The target is a putative ester cyclase from the Terrabacteria group.

Target sequence: MSEELKAAAARMPTEVFNQGRLEVIDEVVHPDFVDHGTPWEGISNDREGLKAMVGAIRRAFPDLENTVNHVVAEGDLVAQHVTTRGTMLGELAGMPPTGKQATWDAMHLVRFRDGQIAEHWVVVDQLGMFQQLGFVQMSGQPQPA

Starting minibinder sequence: MRFRRFTLAEAQRFLRANGRRDDGPISTSPGTVDISEDAVDRVDKAMFLELLEEVVRELRRRQ

Computed backbone of the complex, before any changes:
Amino acid sequence: MSEELKAAAARMPTEVFNQGRLEVIDEVVHPDFVDHGTPWEGISNDREGLKAMVGAIRRAFPDLENTVNHVVAEGDLVAQHVTTRGTMLGELAGMPPTGKQATWDAMHLVRFRDGQIAEHWVVVDQLGMFQQLGFVQMSGQPQPA
Amino acid sequence: MRFRRFTLAEAQRFLRANGRRDDGPISTSPGTVDISEDAVDRVDKAMFLELLEEVVRELRRRQ
């Protein structure tokens, strides 16, 4: 039961993102899906928006590779700790490619309904990603706590 | 690559102007961040505001 939900959730970072199998979204994601993450301009927070977001990310990082490090499940919730690596060879969200490689972590939380992913939350180390890609440089010295 | 420099105060004012507030007062702290002009000028607005919130949190932590 929880192992089935973990297996279904893991298809997103692996089959969908790593392999580009967007048809898997129609299999594992609920038609009433809502993404609670920050919306990108022009990308809806529903299942069709998810397909568009995956496509955009894969075009920006054609060598993208997710690694699922940890997976926990309770009830209808599954959480995944995912590390992503990629080289920015295409445009993303208005930013030009930099040719730089980045590695970043994210925590993904999904809620299942009727055996399919119905809701998604995510926290991404976005600042770390932008620093590695060359878009952000912190100039001050860290201060003691 | 060209960069635009933000102080903590400038970042906080930018967030306020765009309907995003952290609940702290505007700071005169000396910490800065350099953000590429491409990111400032071209990145999706919602994504940039989220990045700037993360920058504000980090600059405050460094205080």

Every structure and change in binding described here was predicted by a model, and none was measured.

## Trial 1: Positions 34 and 63

Changing the binder's Asp34 to Thr and Gln63 to Thr lowered predicted affinity relative to the starting design, which remained the incumbent. Asp34, in the binder's second strand, made a backbone hydrogen bond with target Gln137, and threonine kept it. Position 63, at the end of the chain, had no stable contact with the target in either form. The contacts did not explain the decline, and neither edit could be singled out.

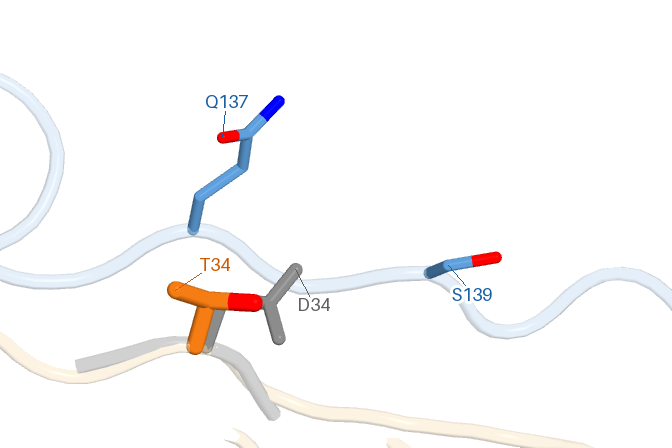
Asp34 to Thr near target Gln137 and Ser139, with the old side chain in gray, the new one in orange and target residues in blue. These views use one predicted model apiece and draw its polar contacts as dashes; only those that persist from model to model count as bonds in the text.

## Trial 2: Positions 36 and 63

With Ser36 to Phe and Gln63 to Asn, the modelled interaction got weaker. Ser36, in the second strand, lay against target Phe135 and bonded to its backbone. Phenylalanine preserved both contacts and also reached target Pro96, while binder residue 63 stayed clear of the interface.

Elsewhere, binder Phe3 gained contact with target Phe135, but binder Asp38 left target Pro96 and binder Glu54 stopped packing against target Gln126. The large ring may have displaced its neighbours, although the two edits were not separated.

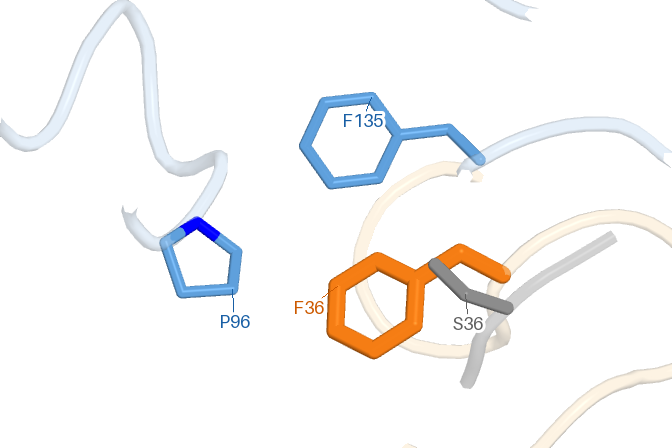
Ser36 to Phe, shown with target Pro96 and Phe135.

## Trial 3: Position 35

The single edit Ile35 to Trp made predicted affinity fall sharply. In the incumbent, this second-strand isoleucine rested against target Val136, a pairing of compact hydrophobic side chains. The variant could not be placed reliably on the target, so its contacts were unknown. One plausible reading is that tryptophan was too bulky for the space beside the paired strands.

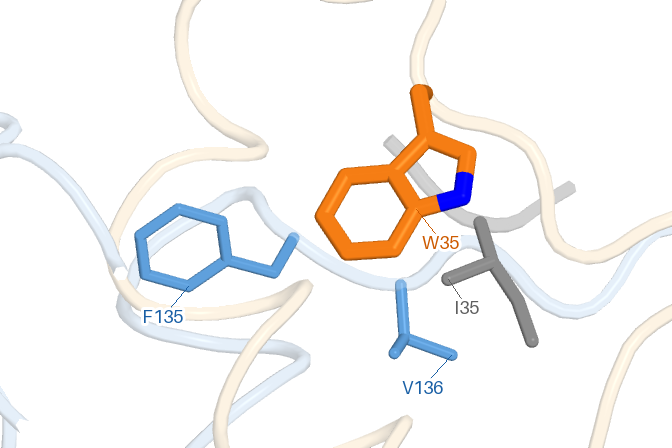
Ile35 to Trp beside target Phe135 and Val136, with the variant laid onto the incumbent's pose.

## Trial 4: Positions 54 and 62

Two edits in the binder's third helix, Glu54 to Ile and Arg62 to Leu, left the modelled interaction much weaker. Glu54 had packed against target Gln126 and Leu127, hydrogen bonding to the former and to the backbone of the latter. Isoleucine, whose side chain cannot form such bonds, kept only the packing against Leu127.

Leu62 failed to hold the arginine's contact with target Met138, and binder Leu51 lost touch with target Val136. With losses spread along the helix, the damage could not be assigned to either edit alone.

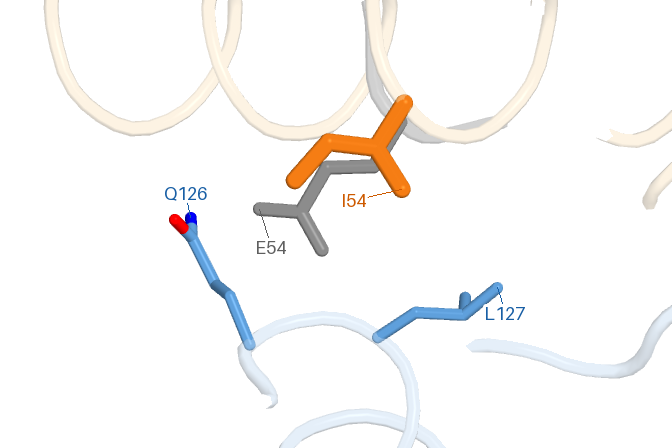
Glu54 to Ile next to target Gln126 and Leu127.

## Trial 5: Positions 3 and 42

Phe3 to Asn came together with Arg42 to Gln, and predicted affinity dropped steeply. The ring of Phe3, in the binder's first strand, had leaned on target Gln137, which the smaller, polar asparagine only grazed. In the second helix, Gln42 met target Gly94 just as arginine had. The visible loss was therefore at position 3, where the ring may also have supported the binder's own fold, but a cost from removing the arginine could not be excluded.

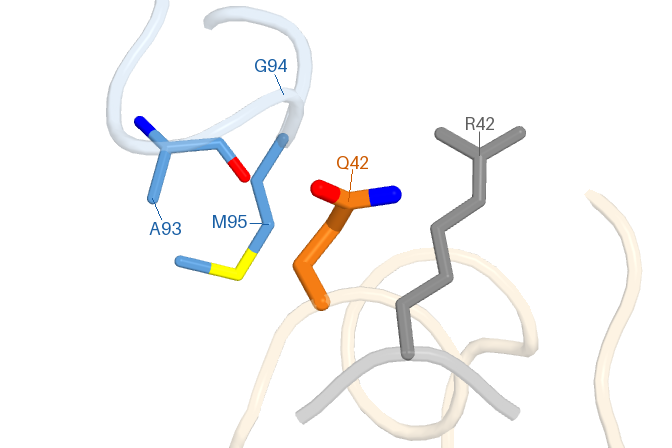
Arg42 to Gln near target Ala93, Gly94 and Met95, with the old binder laid onto the new pose.

## Trial 6: Positions 44 and 55

After Asp44 to Glu and Val55 to Leu, the modelled interaction was far weaker. Asp44, in the loop before the binder's third helix, had touched target Trp40 and Glu41, bonding to the backbone of Glu41 despite their like charges. Val55, within that helix, had sat against target Met138.

No dependable binding arrangement emerged for the variant. Each edit added just one carbon and kept the residue's chemical character, so a poorer fit at either site was a possible cause.

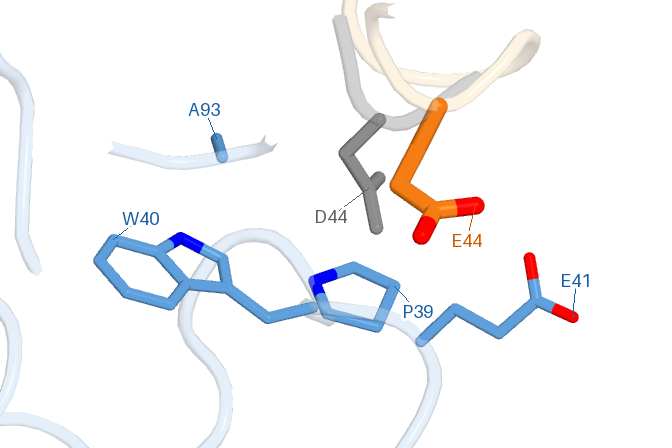
Asp44 to Glu among target Pro39, Trp40, Glu41 and Ala93.

## Trial 7: Position 46

Ala46 to Gln left predicted affinity about the same, and the edit was not kept. The alanine, early in the third helix, had only brushed target Thr38 and Pro39, and glutamine made similarly faint contact with Thr38. This spot on the rim of the interface apparently had room for a longer polar side chain but offered it no useful partner.

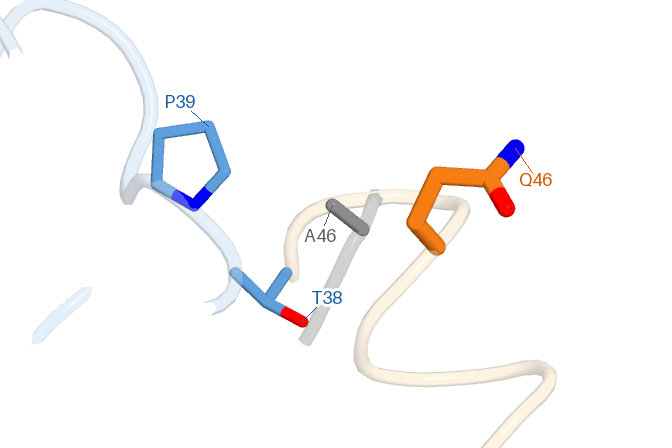
Ala46 to Gln alongside target Thr38 and Pro39.

## Trial 8: Positions 35 and 42

Pairing Ile35 to Ser with Arg42 to Lys caused a large fall in predicted affinity. The original residues had contacted target Val136 and Gly94, respectively, but the variant's placement was too uncertain to read new contacts from it.

Lysine preserved the positive charge at 42, whereas serine removed most of the hydrophobic side chain at 35. Alongside the tryptophan result, this suggested that position 35 needed a medium-sized nonpolar residue, though the serine was never tested alone.

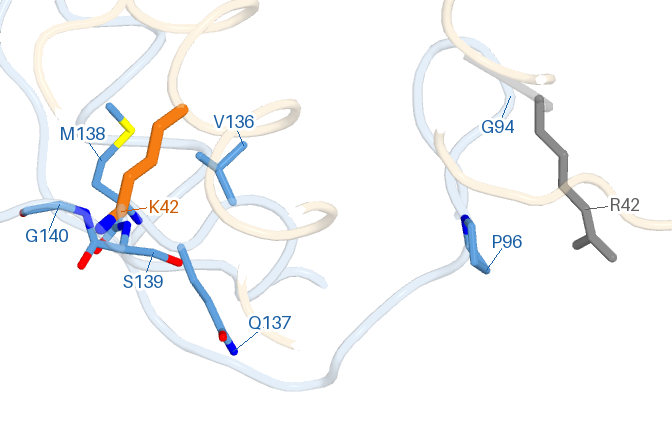
Arg42 to Lys, with the variant laid onto the incumbent's pose and target residues including Gly94, Pro96 and Val136 drawn.

## Trial 9: Position 34

On its own, Asp34 to Glu weakened the modelled interaction. The backbone hydrogen bond to target Gln137 survived, the charge was unchanged, and binder Leu51 even picked up a contact with target Gln126. Nothing in these contacts accounted for the loss. Even where a strand residue bonded through its backbone, the identity of its side chain mattered to the prediction.

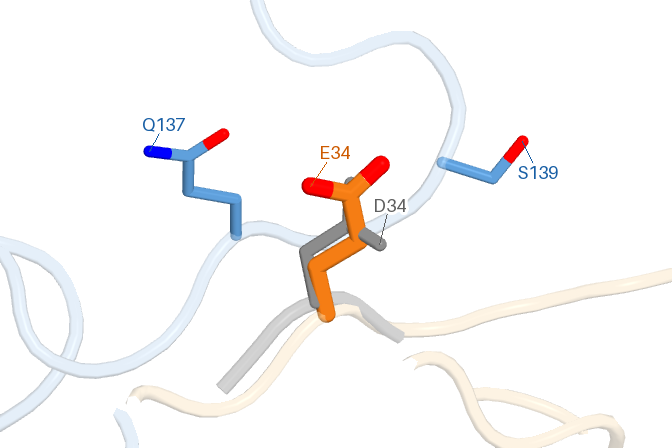
Asp34 to Glu, shown with target Gln137 and Ser139.

## Trial 10: Position 5

The edit Arg5 to Val, in the binder's first strand, brought predicted affinity down. Neither residue made a lasting contact with the target, so the interface gave no direct explanation. Removing a positive charge might have affected the binder's own structure or its longer-range attraction to the target.

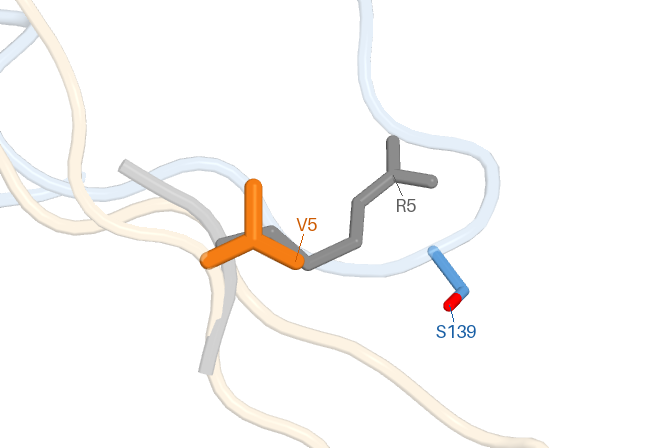
Arg5 to Val, with target Ser139 in view.

## Trial 11: Positions 34 and 54

Combining Asp34 to Pro with Glu54 to Gln greatly weakened the modelled interaction. Asp34 had bonded to the backbone of target Gln137, and Glu54 to target Gln126 and Leu127. The variant yielded no trustworthy pose for comparison.

Proline lacks a backbone amide hydrogen and fits poorly into most strands, so it may have disrupted the pairing with the target. Glutamine also removed a charge from the third helix, and the trial could not separate these effects.

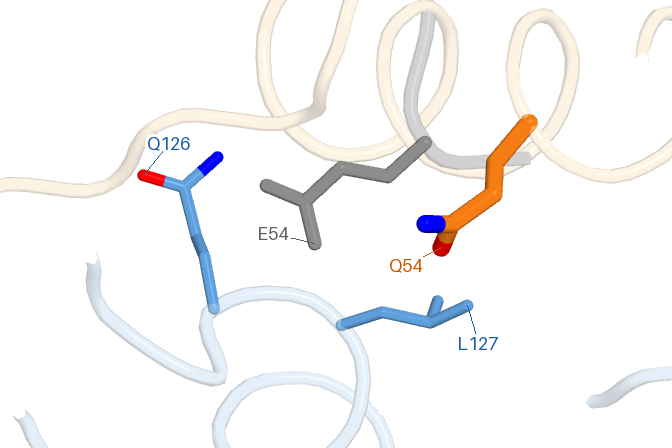
Glu54 to Gln near target Gln126 and Leu127, with the variant superimposed on the incumbent's pose.

## Trial 12: Position 38

With Asp38 to Thr, predicted affinity held roughly steady. Asp38, in the second helix, had rested against target Pro96, and threonine touched both Pro96 and target Met95. Its methyl group seemed a reasonable match for this nonpolar stretch of loop, but the added contact brought no clear benefit, and the incumbent kept its aspartate.

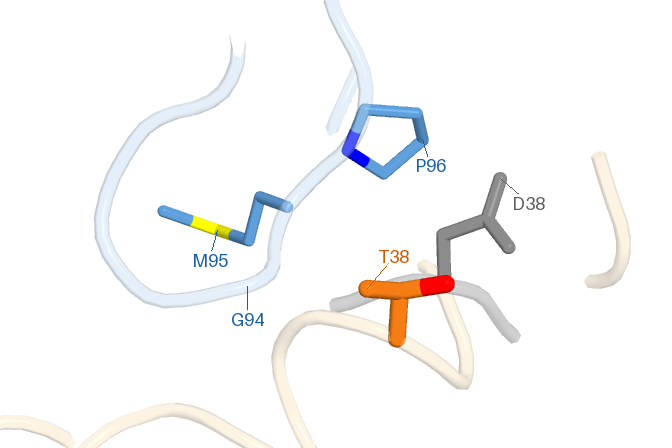
Asp38 to Thr beside target Gly94, Met95 and Pro96.

## Trial 13: Positions 32 and 42

Thr32 to Arg and Arg42 to His together made little difference to the modelled interaction. Arg32 maintained the second strand's backbone bond with target Ser139, and His42 still lay against target Gly94.

Around them, binder Ala39 and Val43 gained contact with target Phe130, as did binder Leu51 with target Gln126. Binder Met47 left target Ala93, and binder Asp44 lost both its hydrogen bond and its like-charge encounter with target Glu41. These shifts may have cancelled out, and the starting design remained the incumbent.

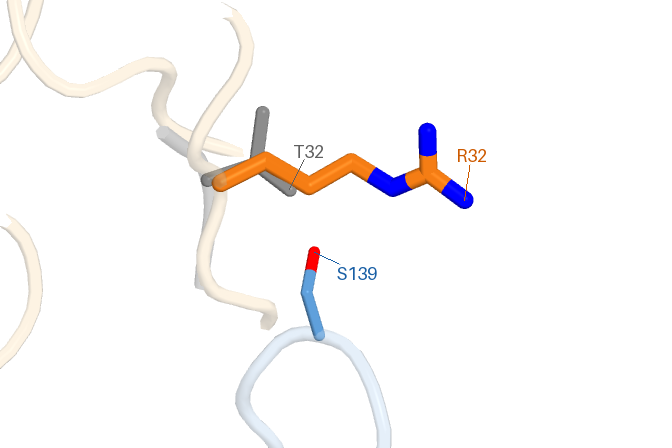
Thr32 to Arg next to target Ser139.

## Trial 14: Position 39

Ala39 to Leu raised predicted affinity, and the variant became the incumbent. From the second helix, alanine had scarcely reached target Met95. Leucine settled against target Met95, Phe130 and Phe135, a hydrophobic cluster well suited to its branched, nonpolar side chain.

Binder Ile35 and Leu51 both lost their packing against target Val136 in this model. Filling the space beside the methionine and the two aromatic rings probably outweighed those losses.

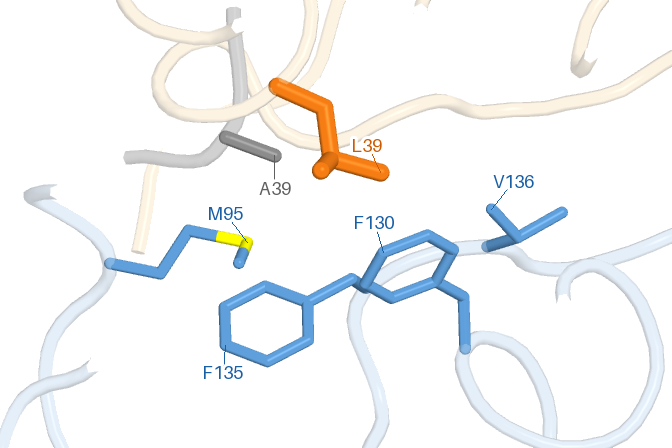
Ala39 to Leu among target Met95, Phe130, Phe135 and Val136.

## Trial 15: Position 1

Made on the incumbent carrying Leu39, Met1 to Tyr gave a weaker modelled interaction and was dropped. In that incumbent, the binder's first residue lay against target Phe135. Tyrosine gave up this contact and only skimmed target Thr98. The flexible methionine may have fitted against the edge of the hydrophobic cluster in a way that a rigid ring with a polar tip could not.

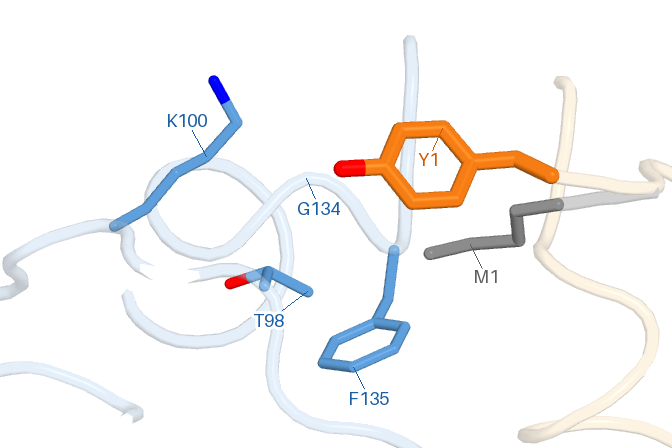
Met1 to Tyr, shown with target Thr98, Lys100, Gly134 and Phe135.

## Trial 16: Position 54

Shortening Glu54 to Asp left predicted affinity essentially unchanged, so the glutamate stayed. Aspartate still touched target Leu127 but lost the packing against target Gln126 and the hydrogen bonds to both residues. It also no longer sat close to the negative charge of target Asp125.

Relief from that repulsion may have offset the lost bonds, or the bonds may have contributed little. Either way, the result cautioned against blaming the large decline in trial 4 on those hydrogen bonds alone.

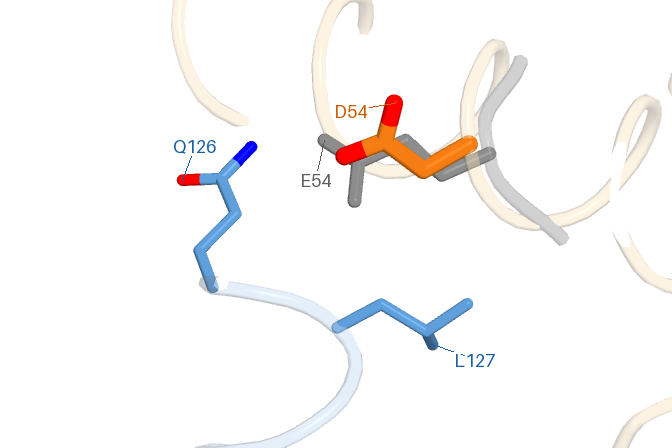
Glu54 to Asp beside target Gln126 and Leu127.

## Trial 17: Positions 43 and 44

With Val43 to Ala and Asp44 to Pro, the modelled interaction grew stronger, and both edits were kept. They sat in the loop between the binder's second and third helices. Alanine retained valine's contact with target Met95. Asp44 had no consistent target contact in the incumbent, whereas proline nestled against target Trp40 and Ala93.

The third helix gained packing too, with binder Ala46, Met47 and Glu50 meeting target Pro39, Phe130 and Thr38, respectively. Proline often fits well against aromatic rings and may have stiffened the loop, while the smaller alanine may have allowed a closer approach. The credit belonged to the pair, since neither edit was tried alone.

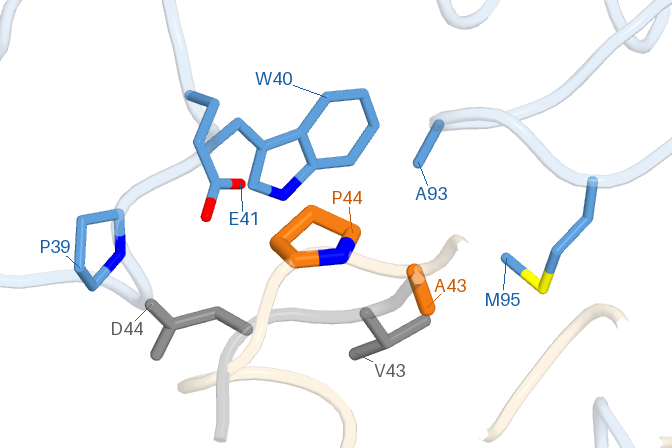
Val43 to Ala and Asp44 to Pro, with target Pro39, Trp40, Glu41, Ala93 and Met95.

## The final design and what the target favored

The best design overall carried Ala39 to Leu, Val43 to Ala and Asp44 to Pro. Its predicted binding was far stronger than that of the start, and its interface was modelled with confidence.

Final sequence: MRFRRFTLAEAQRFLRANGRRDDGPISTSPGTVDISEDLVDRAPKAMFLELLEEVVRELRRRQ

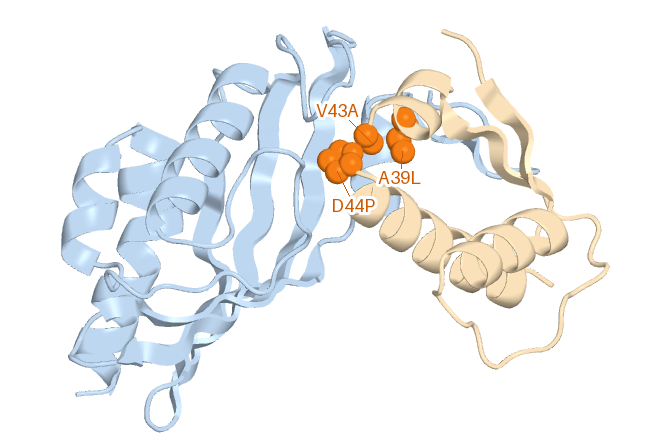
The whole final complex, with the target in pale blue, the binder in pale orange and the side chains that differ from the start as orange spheres.

The predictions favored a binder strand whose backbone paired, at positions 32, 34 and 36, with target Ser139, Gln137 and Phe135. Along it, Asp34, the medium-sized hydrophobic Ile35 and the small Ser36 fared best. Variants with proline at 34, or with tryptophan or serine at 35, were among the poorest, though only the tryptophan was tested alone.

Beside that strand, the predictions rewarded nonpolar packing: leucine at binder position 39 against target Met95, Phe130 and Phe135, and a compact alanine and proline pair at 43 and 44 facing target Met95, Ala93 and Trp40. They preferred methionine to tyrosine at binder position 1 and, less certainly, an aromatic ring at 3.

The third helix covered target Trp40, Leu127, Phe130 and Met138, largely through the binder's hydrophobic Met47, Leu51, Val55 and Leu59. The predictions supported keeping an acidic residue at 54 and arginine at 62, and argued against making both nonpolar or lengthening 44 and 55 together. Positions 32, 38, 42 and 46 tolerated some substitutions, but replacing Arg5 with valine carried a predicted cost even without a steady target contact.